Researcher: A tyrosine on a loop of the target, bacterial ribosomal protein bS6, meets several side chains of our nanobody, whose other contacts lie largely on the target's strands. Numbering is sequential along each chain, not by an antibody scheme.

The target is MERRSNGMNKYESIFIINPELGEEKRKEVIDKIKAVITSSGGNLLGLDEWGVRRLAYPVKGCEEGYYCFLNLEAIPAVIESLERNYRTIEEIIKYLSVRIEERKPKPKKIKPKRYRPRIKQEYGNRRYESRRYERR

The starting nanobody is QVQLQESGGGLVQAGGSLRLSCAASGYTSSILNMGWYRQAPGKEREFVAAIDALGDINYADSVKGRFTISRDNAKNTVYLQMNSLKPEDTAVYYCAAELIRGPGELYWGQGTQVTVSS

A model of the two together, with the target as the first chain:
Amino acid sequence: MERRSNGMNKYESIFIINPELGEEKRKEVIDKIKAVITSSGGNLLGLDEWGVRRLAYPVKGCEEGYYCFLNLEAIPAVIESLERNYRTIEEIIKYLSVRIEERKPKPKKIKPKRYRPRIKQEYGNRRYESRRYERR
Amino acid sequence: QVQLQESGGGLVQAGGSLRLSCAASGYTSSILNMGWYRQAPGKEREFVAAIDALGDINYADSVKGRFTISRDNAKNTVYLQMNSLKPEDTAVYYCAAELIRGPGELYWGQGTQVTVSS
Repeated sequence: MERRSNGMNKYESIFIINPELGEEKRKEVIDKIKAVITSSGGNLLGLDEWGVRRLAYPVKGCEEGYYCFLNLEAIPAVIESLERNYRTIEEIIKYLSVRIEERKPKPKKIKPKRYRPRIKQEYGNRRYESRRYERR
Repeated sequence: QVQLQESGGGLVQAGGSLRLSCAASGYTSSILNMGWYRQAPGKEREFVAAIDALGDINYADSVKGRFTISRDNAKNTVYLQMNSLKPEDTAVYYCAAELIRGPGELYWGQGTQVTVSS
């Protein structure tokens, strides 16, 4: 009965929603994605709404996007279903899922970096008050 | 972490061509998109071209039709073919990557100088 048995992997998954979408419609998209994971047998470990952020470059006519970040455990078939839904939901303008390996990460070097990777607790929706971008 | 190594810059006559390369190493499976920016002296860094993990490509209007971005997934390398170069294309060209965990934040290469003489 142990979840750590065969076949379950840890994933990080991001999806970016058209920032012009109203709050209620956005919640429907997010709830649909959560339902896809659970109905396919995945274990949703967390969902962070990072809110509206400027994109590095325009995507599908948008210069900003509403970023959502997921942690989950799943067999690969669940990820295939998740990404199929990402592709078919028109309001989702970009996405990526990454398998998280359980091996220890390599030690960081002291050399200066252009950016440091953020640790996950830094991405709580605190920094970006999404309501300022929701509807004008 | 992701590390980016640029190459291919140099001096070229107007109307000529150069091909820039950017090799990514480290945790490359987390890359959401890769692209090129450029910065001329006294100007802000500006977007040139990008390709994302799904293969979608975007160009700045100023380079459309002259520059072509492409990706070799087997080598985790992105290329920028620059044709019909103009003196106005003179700049330091930077490879950049956006990662899944740092949305909106870019990791930058060291930059490579492109100089187009008339």

Modeller: Every structure and binding outcome here is computed, and none is measured. Replacements are always in the binder, and each mutant is compared with the baseline, the best design so far.

Researcher: Ser29Leu and Ile31Trp alter CDR1, where the old residues graze target Val98 and Leu96, respectively. Which is predicted to bind more tightly, mutant or baseline?

Modeller: The baseline, by far. The mutant has no reliable pose. Larger side chains may crowd this edge of the interface, but neither can be blamed individually.

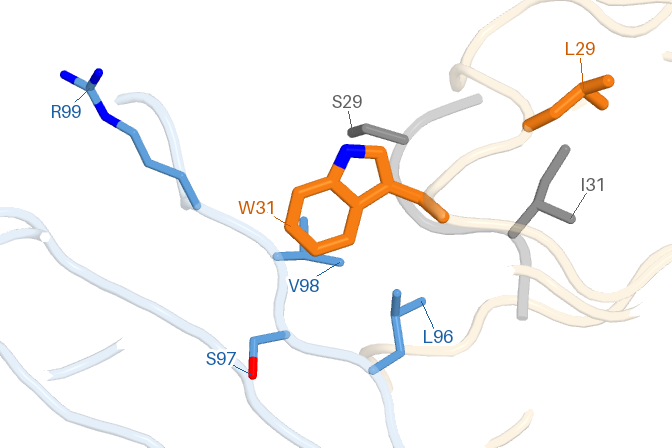
Ser29Leu and Ile31Trp are laid onto the earlier pose near target Leu96 and Val98, with old side chains gray, new ones orange and target residues blue. The close-ups each come from a single predicted structure, whose polar contacts are dashed; the text follows the consensus of the predictions, so the two can differ.

Researcher: Take Tyr27Phe and Leu106Phe. Tyr27 has no lasting contact, while Leu106 in CDR3 rests on target Ala56. Does predicted binding improve or worsen?

Modeller: Neither; it looks neutral, so the baseline stays. The pose shifts, Phe27 remains unengaged and Phe106 still meets Ala56. The ring seems to do the same nonpolar job as leucine.

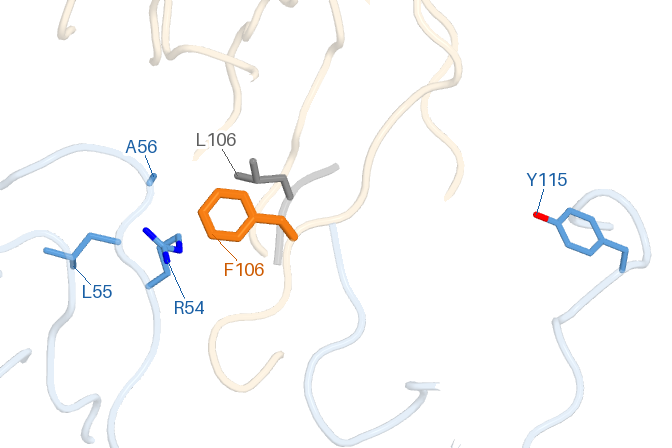
Leu106Phe is shown with target Arg54, Leu55, Ala56 and Tyr115.

Researcher: Asn33 in CDR1 lies against that loop tyrosine, target Tyr57. Can Asn33Asp be expected to out-bind the baseline?

Modeller: No, it ties and is set aside. In a shifted pose, Asp33 keeps the packing, hydrogen-bonds to Tyr57 and forms a salt bridge with target Lys94. The cost of stripping water from a carboxylate may cancel those gains.

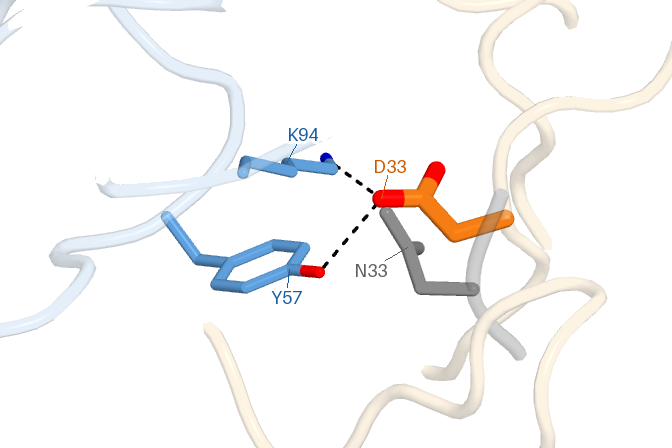
Asn33Asp is shown with target Tyr57 and Lys94.

Researcher: Asn33Phe changes the same Tyr57 neighbor, together with Arg101Trp in CDR3. Arg101 touches target Phe69 and forms a salt bridge with target Glu12. Is this mutant predicted to bind worse?

Modeller: Yes, worse, with no dependable pose. Tryptophan cannot replace arginine's charge, which is a plausible cause, although Phe33 may contribute.

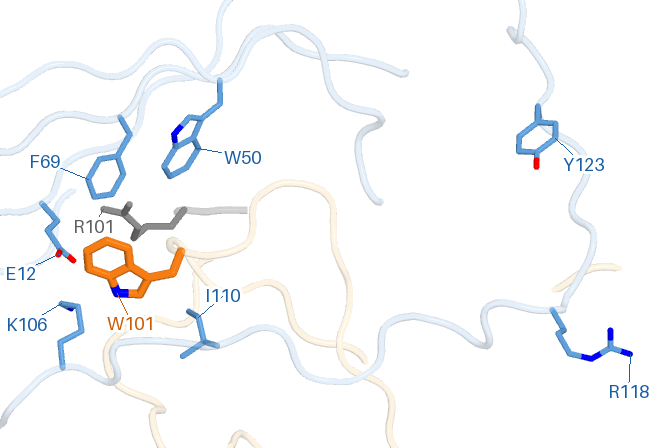
Arg101Trp is shown with target residues including Glu12, Trp50 and Phe69.

Researcher: Ser29Leu returns, beside target Val98, with Arg101Lys at the Glu12 salt bridge. Keep or toss, on predicted binding?

Modeller: Toss; it worsens greatly, and the binder's placement is uncertain. Lysine keeps the charge but lacks arginine's reach and flat, hydrogen-bonding tip. However, both mutants containing Leu29 fare badly, so lysine need not be responsible.

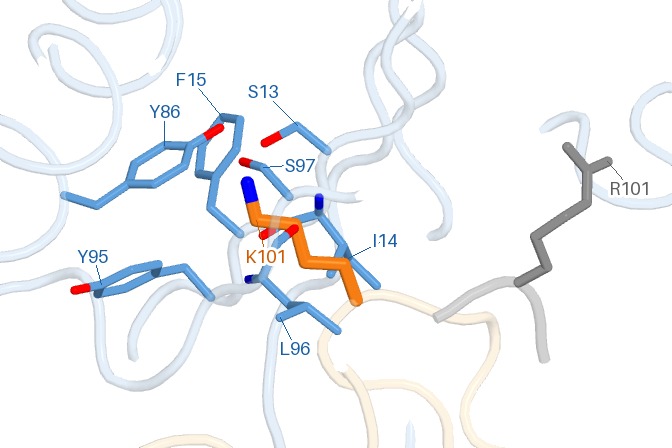
Arg101Lys is laid onto the earlier pose, with target residues including Ser13, Ile14 and Leu96.

Researcher: In CDR3, Glu98 hydrogen-bonds to target Tyr67, and Ile100 nestles against target Ser13, Ile14 and Leu96. Do Glu98Ile and Ile100Trp make the modelled association less stable?

Modeller: Yes, much less, and no convincing pose emerges. Ile98's side chain cannot hydrogen-bond, and tryptophan may be too large for the spot Ile100 fills. Either could account for it.

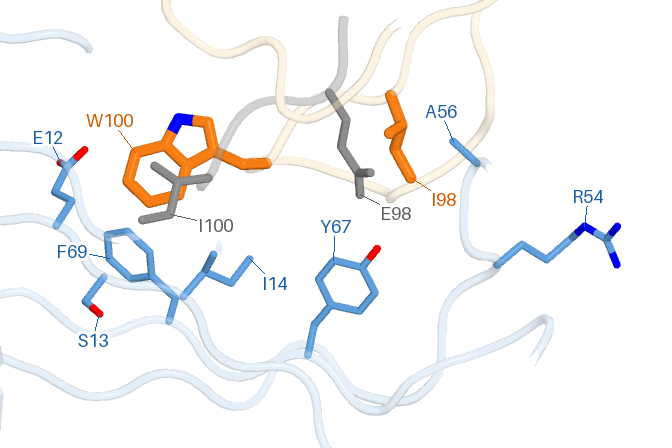
Glu98Ile and Ile100Trp are shown with target residues including Ser13, Ile14 and Tyr67.

Researcher: Asn33Arg alone changes the residue against target Tyr57. Which has the tighter predicted binding, this mutant or the baseline?

Modeller: The baseline. The mutant's pose is unresolved. Since Asp33 can reach target Lys94, arginine probably brings like charges together there.

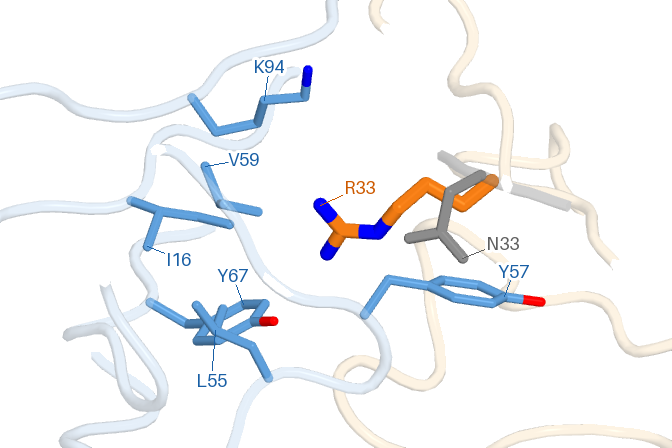
Asn33Arg is shown with target residues including Tyr57, Tyr67 and Lys94.

Researcher: Tyr27Val changes a residue without steady contacts, and Ile100Tyr changes the one against target Ser13, Ile14 and Leu96. Is that better or worse for predicted binding?

Modeller: Far worse, with no trustworthy pose. Both aromatic replacements of binder Ile100 accompany large losses, suggesting limited room on the strands. Neither is tested alone, though, and Val27 could disturb CDR1.

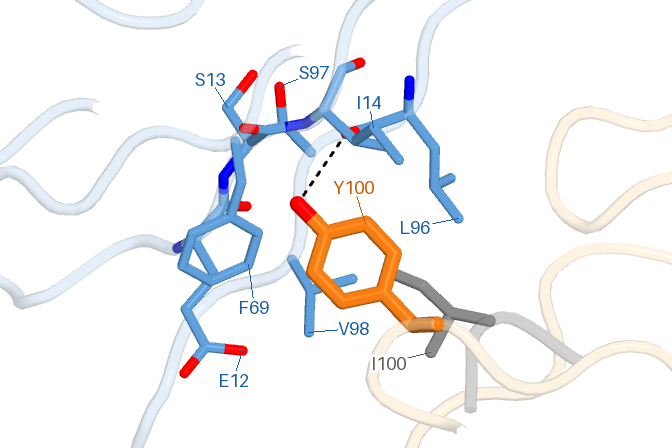
Ile100Tyr is shown with target residues including Ser13, Ile14, Phe69 and Leu96.

Researcher: Ser30Gly and Asn58Gly remove side chains. Ser30 has no stable contact, while Asn58 in CDR2 leans on target Tyr57. Can this mutant beat the baseline in predicted binding?

Modeller: Yes, and it becomes the baseline. The pose shifts, with Gly30 brushing target Leu96 and Val98, and Gly58 only skimming Tyr57. Extra room or flexibility may let the binder settle, but such faint contacts don't explain the gain.

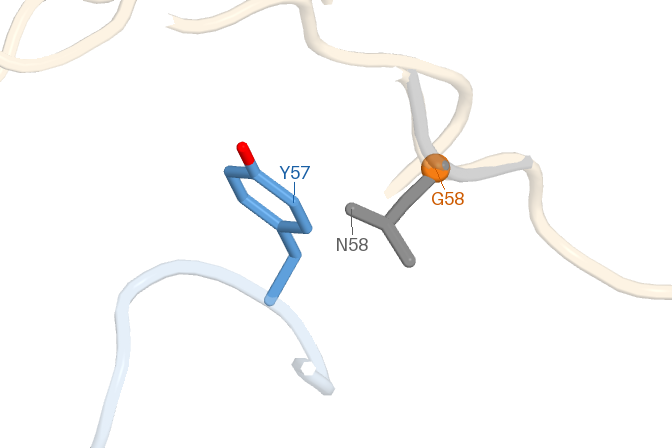
Asn58Gly is shown beside target Tyr57, with the old binder laid onto the new pose.

Researcher: Consider Gly102Asp and Pro103Val in CDR3. Gly102 makes no steady contact, and Pro103 now sits against target Ile14, Trp50 and Tyr67. Should we expect weaker binding?

Modeller: Yes, much weaker. The binder moves, Asp102 finds no partner, and Val103 keeps Trp50 and Tyr67 but loses Ile14. Binder Glu98 also loses its hydrogen bond to Tyr67. Glycine and proline have unusual backbone preferences, so replacing both probably reshapes the loop.

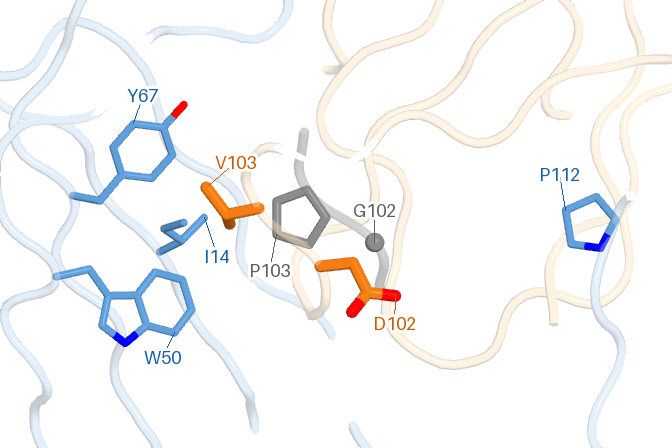
Gly102Asp and Pro103Val are shown with target Ile14, Trp50, Tyr67 and Pro112.

Researcher: In CDR2, Leu54 packs against target Tyr95, and Ile57 has no consistent contact. Leu54Gln with Ile57Thr: keep or toss?

Modeller: Keep; predicted binding improves, and both enter the baseline. In an adjusted pose, Gln54 retains the packing and hydrogen-bonds to Tyr95's backbone, while Thr57 stays unengaged. An amide suits an available backbone group on a strand, though Thr57 may help indirectly.

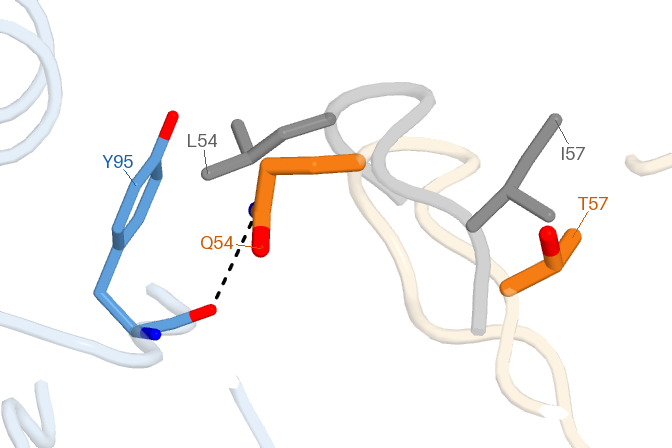
Leu54Gln and Ile57Thr are shown with target Tyr95.

Researcher: Gly30Ile changes the light contact with target Leu96 and Val98, and Gln54Leu reverts the residue bonded to target Tyr95. Does the predicted complex become less stable?

Modeller: Yes, markedly. Ile30 meets the target's Val98 and Ile100, while Leu54 moves to Leu96, without the hydrogen bond. Binder Leu32, Asn33 and Ile100 lose target Lys94, Tyr57 and Ser13, respectively. Leu54 is tolerated in earlier baselines, so Ile30 may be levering the binder out of place.

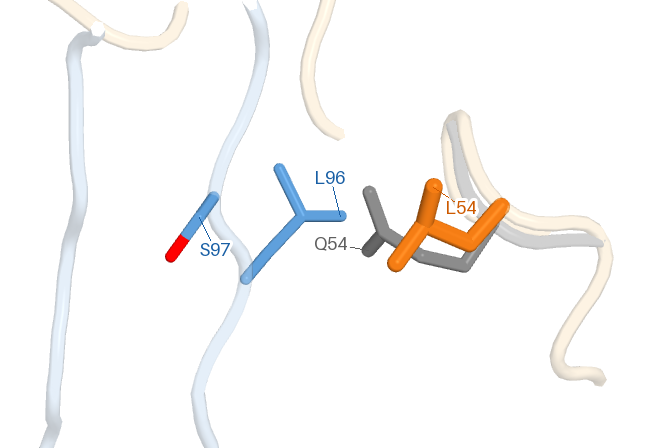
Gln54Leu is shown near target Leu96 and Ser97, with the old binder laid onto the new pose.

Researcher: Asn33Trp is another single replacement against target Tyr57. Is the mutant or the baseline expected to bind more tightly?

Modeller: The mutant, which becomes the baseline. The pose shifts, and Trp33 covers target Ala56 as well as Tyr57. Its broad, uncharged ring probably buries more of this loop. The earlier Phe33 comes paired with Arg101Trp, so it doesn't rule out aromatics here.

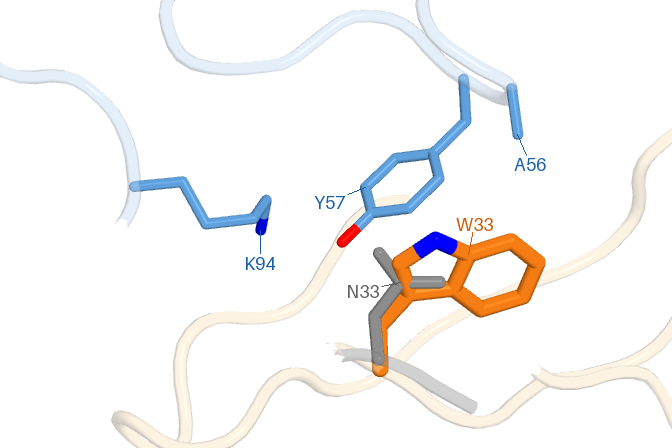
Asn33Trp is shown with target Ala56, Tyr57 and Lys94.

Researcher: Trp33Met replaces that ring on target Ala56 and Tyr57, and Gln54Trp replaces the amide at target Tyr95. Do they improve or worsen predicted binding?

Modeller: They worsen it greatly. Yet Met33 and Trp54 keep the same partners, including the backbone hydrogen bond. As the pose shifts, binder Pro103 gains target Ile14 and binder Leu32 loses target Lys94. These contacts hardly explain so large a drop; methionine may cover less surface, or Trp54 may fit awkwardly.

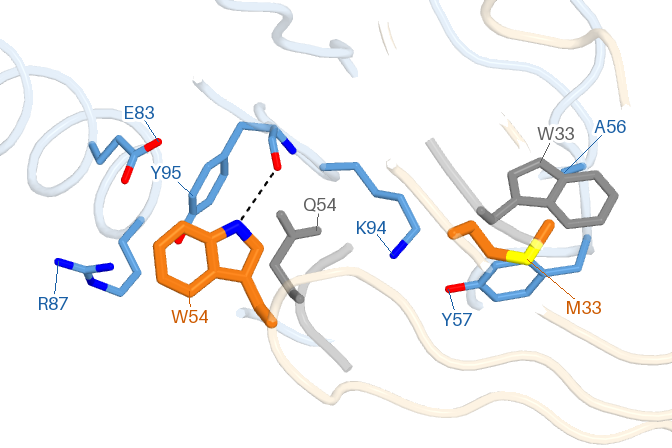
Trp33Met and Gln54Trp are shown with target residues including Ala56, Tyr57, Lys94 and Tyr95.

Researcher: Gly30 skims target Leu96 and Val98, and Gly102 has no lasting contact. Can Gly30Ser with Gly102Ser out-bind the baseline in the predictions?

Modeller: No, it ties, so the glycines stay. Ser30 makes the same faint contacts, and Ser102 remains unengaged. Both positions seem to accept a small side chain, hinting that Asn58Gly matters more than Ser30Gly in their earlier pairing.

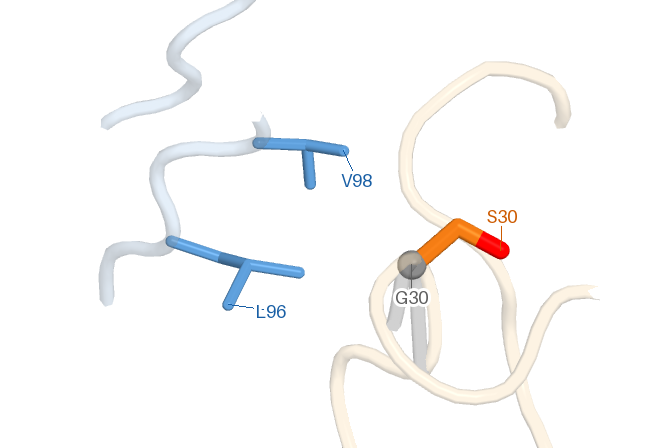
Gly30Ser is shown near target Leu96 and Val98, with the old binder laid onto the new pose.

Researcher: Which design is best overall?

Modeller: The one carrying Ser30Gly, Asn33Trp, Leu54Gln, Ile57Thr and Asn58Gly. It is predicted to bind far better than the start, with a confidently modelled interface.

Its sequence is QVQLQESGGGLVQAGGSLRLSCAASGYTSGILWMGWYRQAPGKEREFVAAIDAQGDTGYADSVKGRFTISRDNAKNTVYLQMNSLKPEDTAVYYCAAELIRGPGELYWGQGTQVTVSS

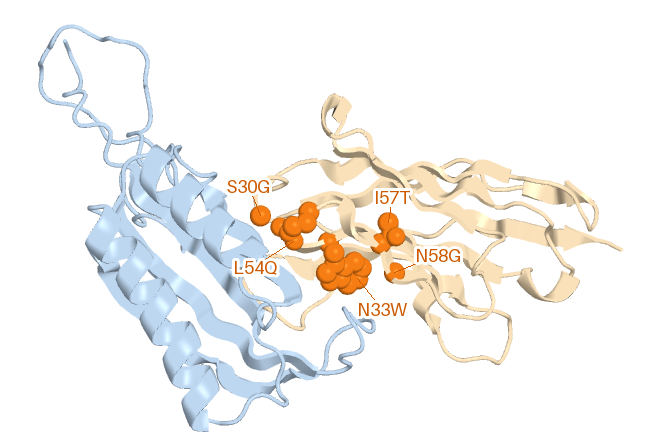
The final complex has the target in pale blue, the binder in pale orange and side chains that differ from the start as orange spheres.

Researcher: What does this target want from a binder?

Modeller: The predictions favor broad, uncharged cover on its Ala56–Tyr57 loop. Binder Trp33 supplies that alongside Phe47, Ala50 and Leu106, while Tyr37 hydrogen-bonds to Ala56's backbone.

On the strands, they favor a compact aliphatic residue, binder Ile100, among target Ile14, Phe69, Leu96 and Val98, with Leu32 also on Leu96 and Pro103 against target Trp50 and Tyr67. Polar groups meet specific partners: binder Arg101 with target Glu12, Asp52 with Lys94, and Gln54 with Tyr95's backbone. Binder positions 30, 58 and 102 appear comfortable with little or no side chain.

They disfavor arginine at binder position 33. With less certainty, because the replacements come in pairs, they also disfavor bulk at 29 to 31, aromatics at 100, and replacing Arg101 or Pro103.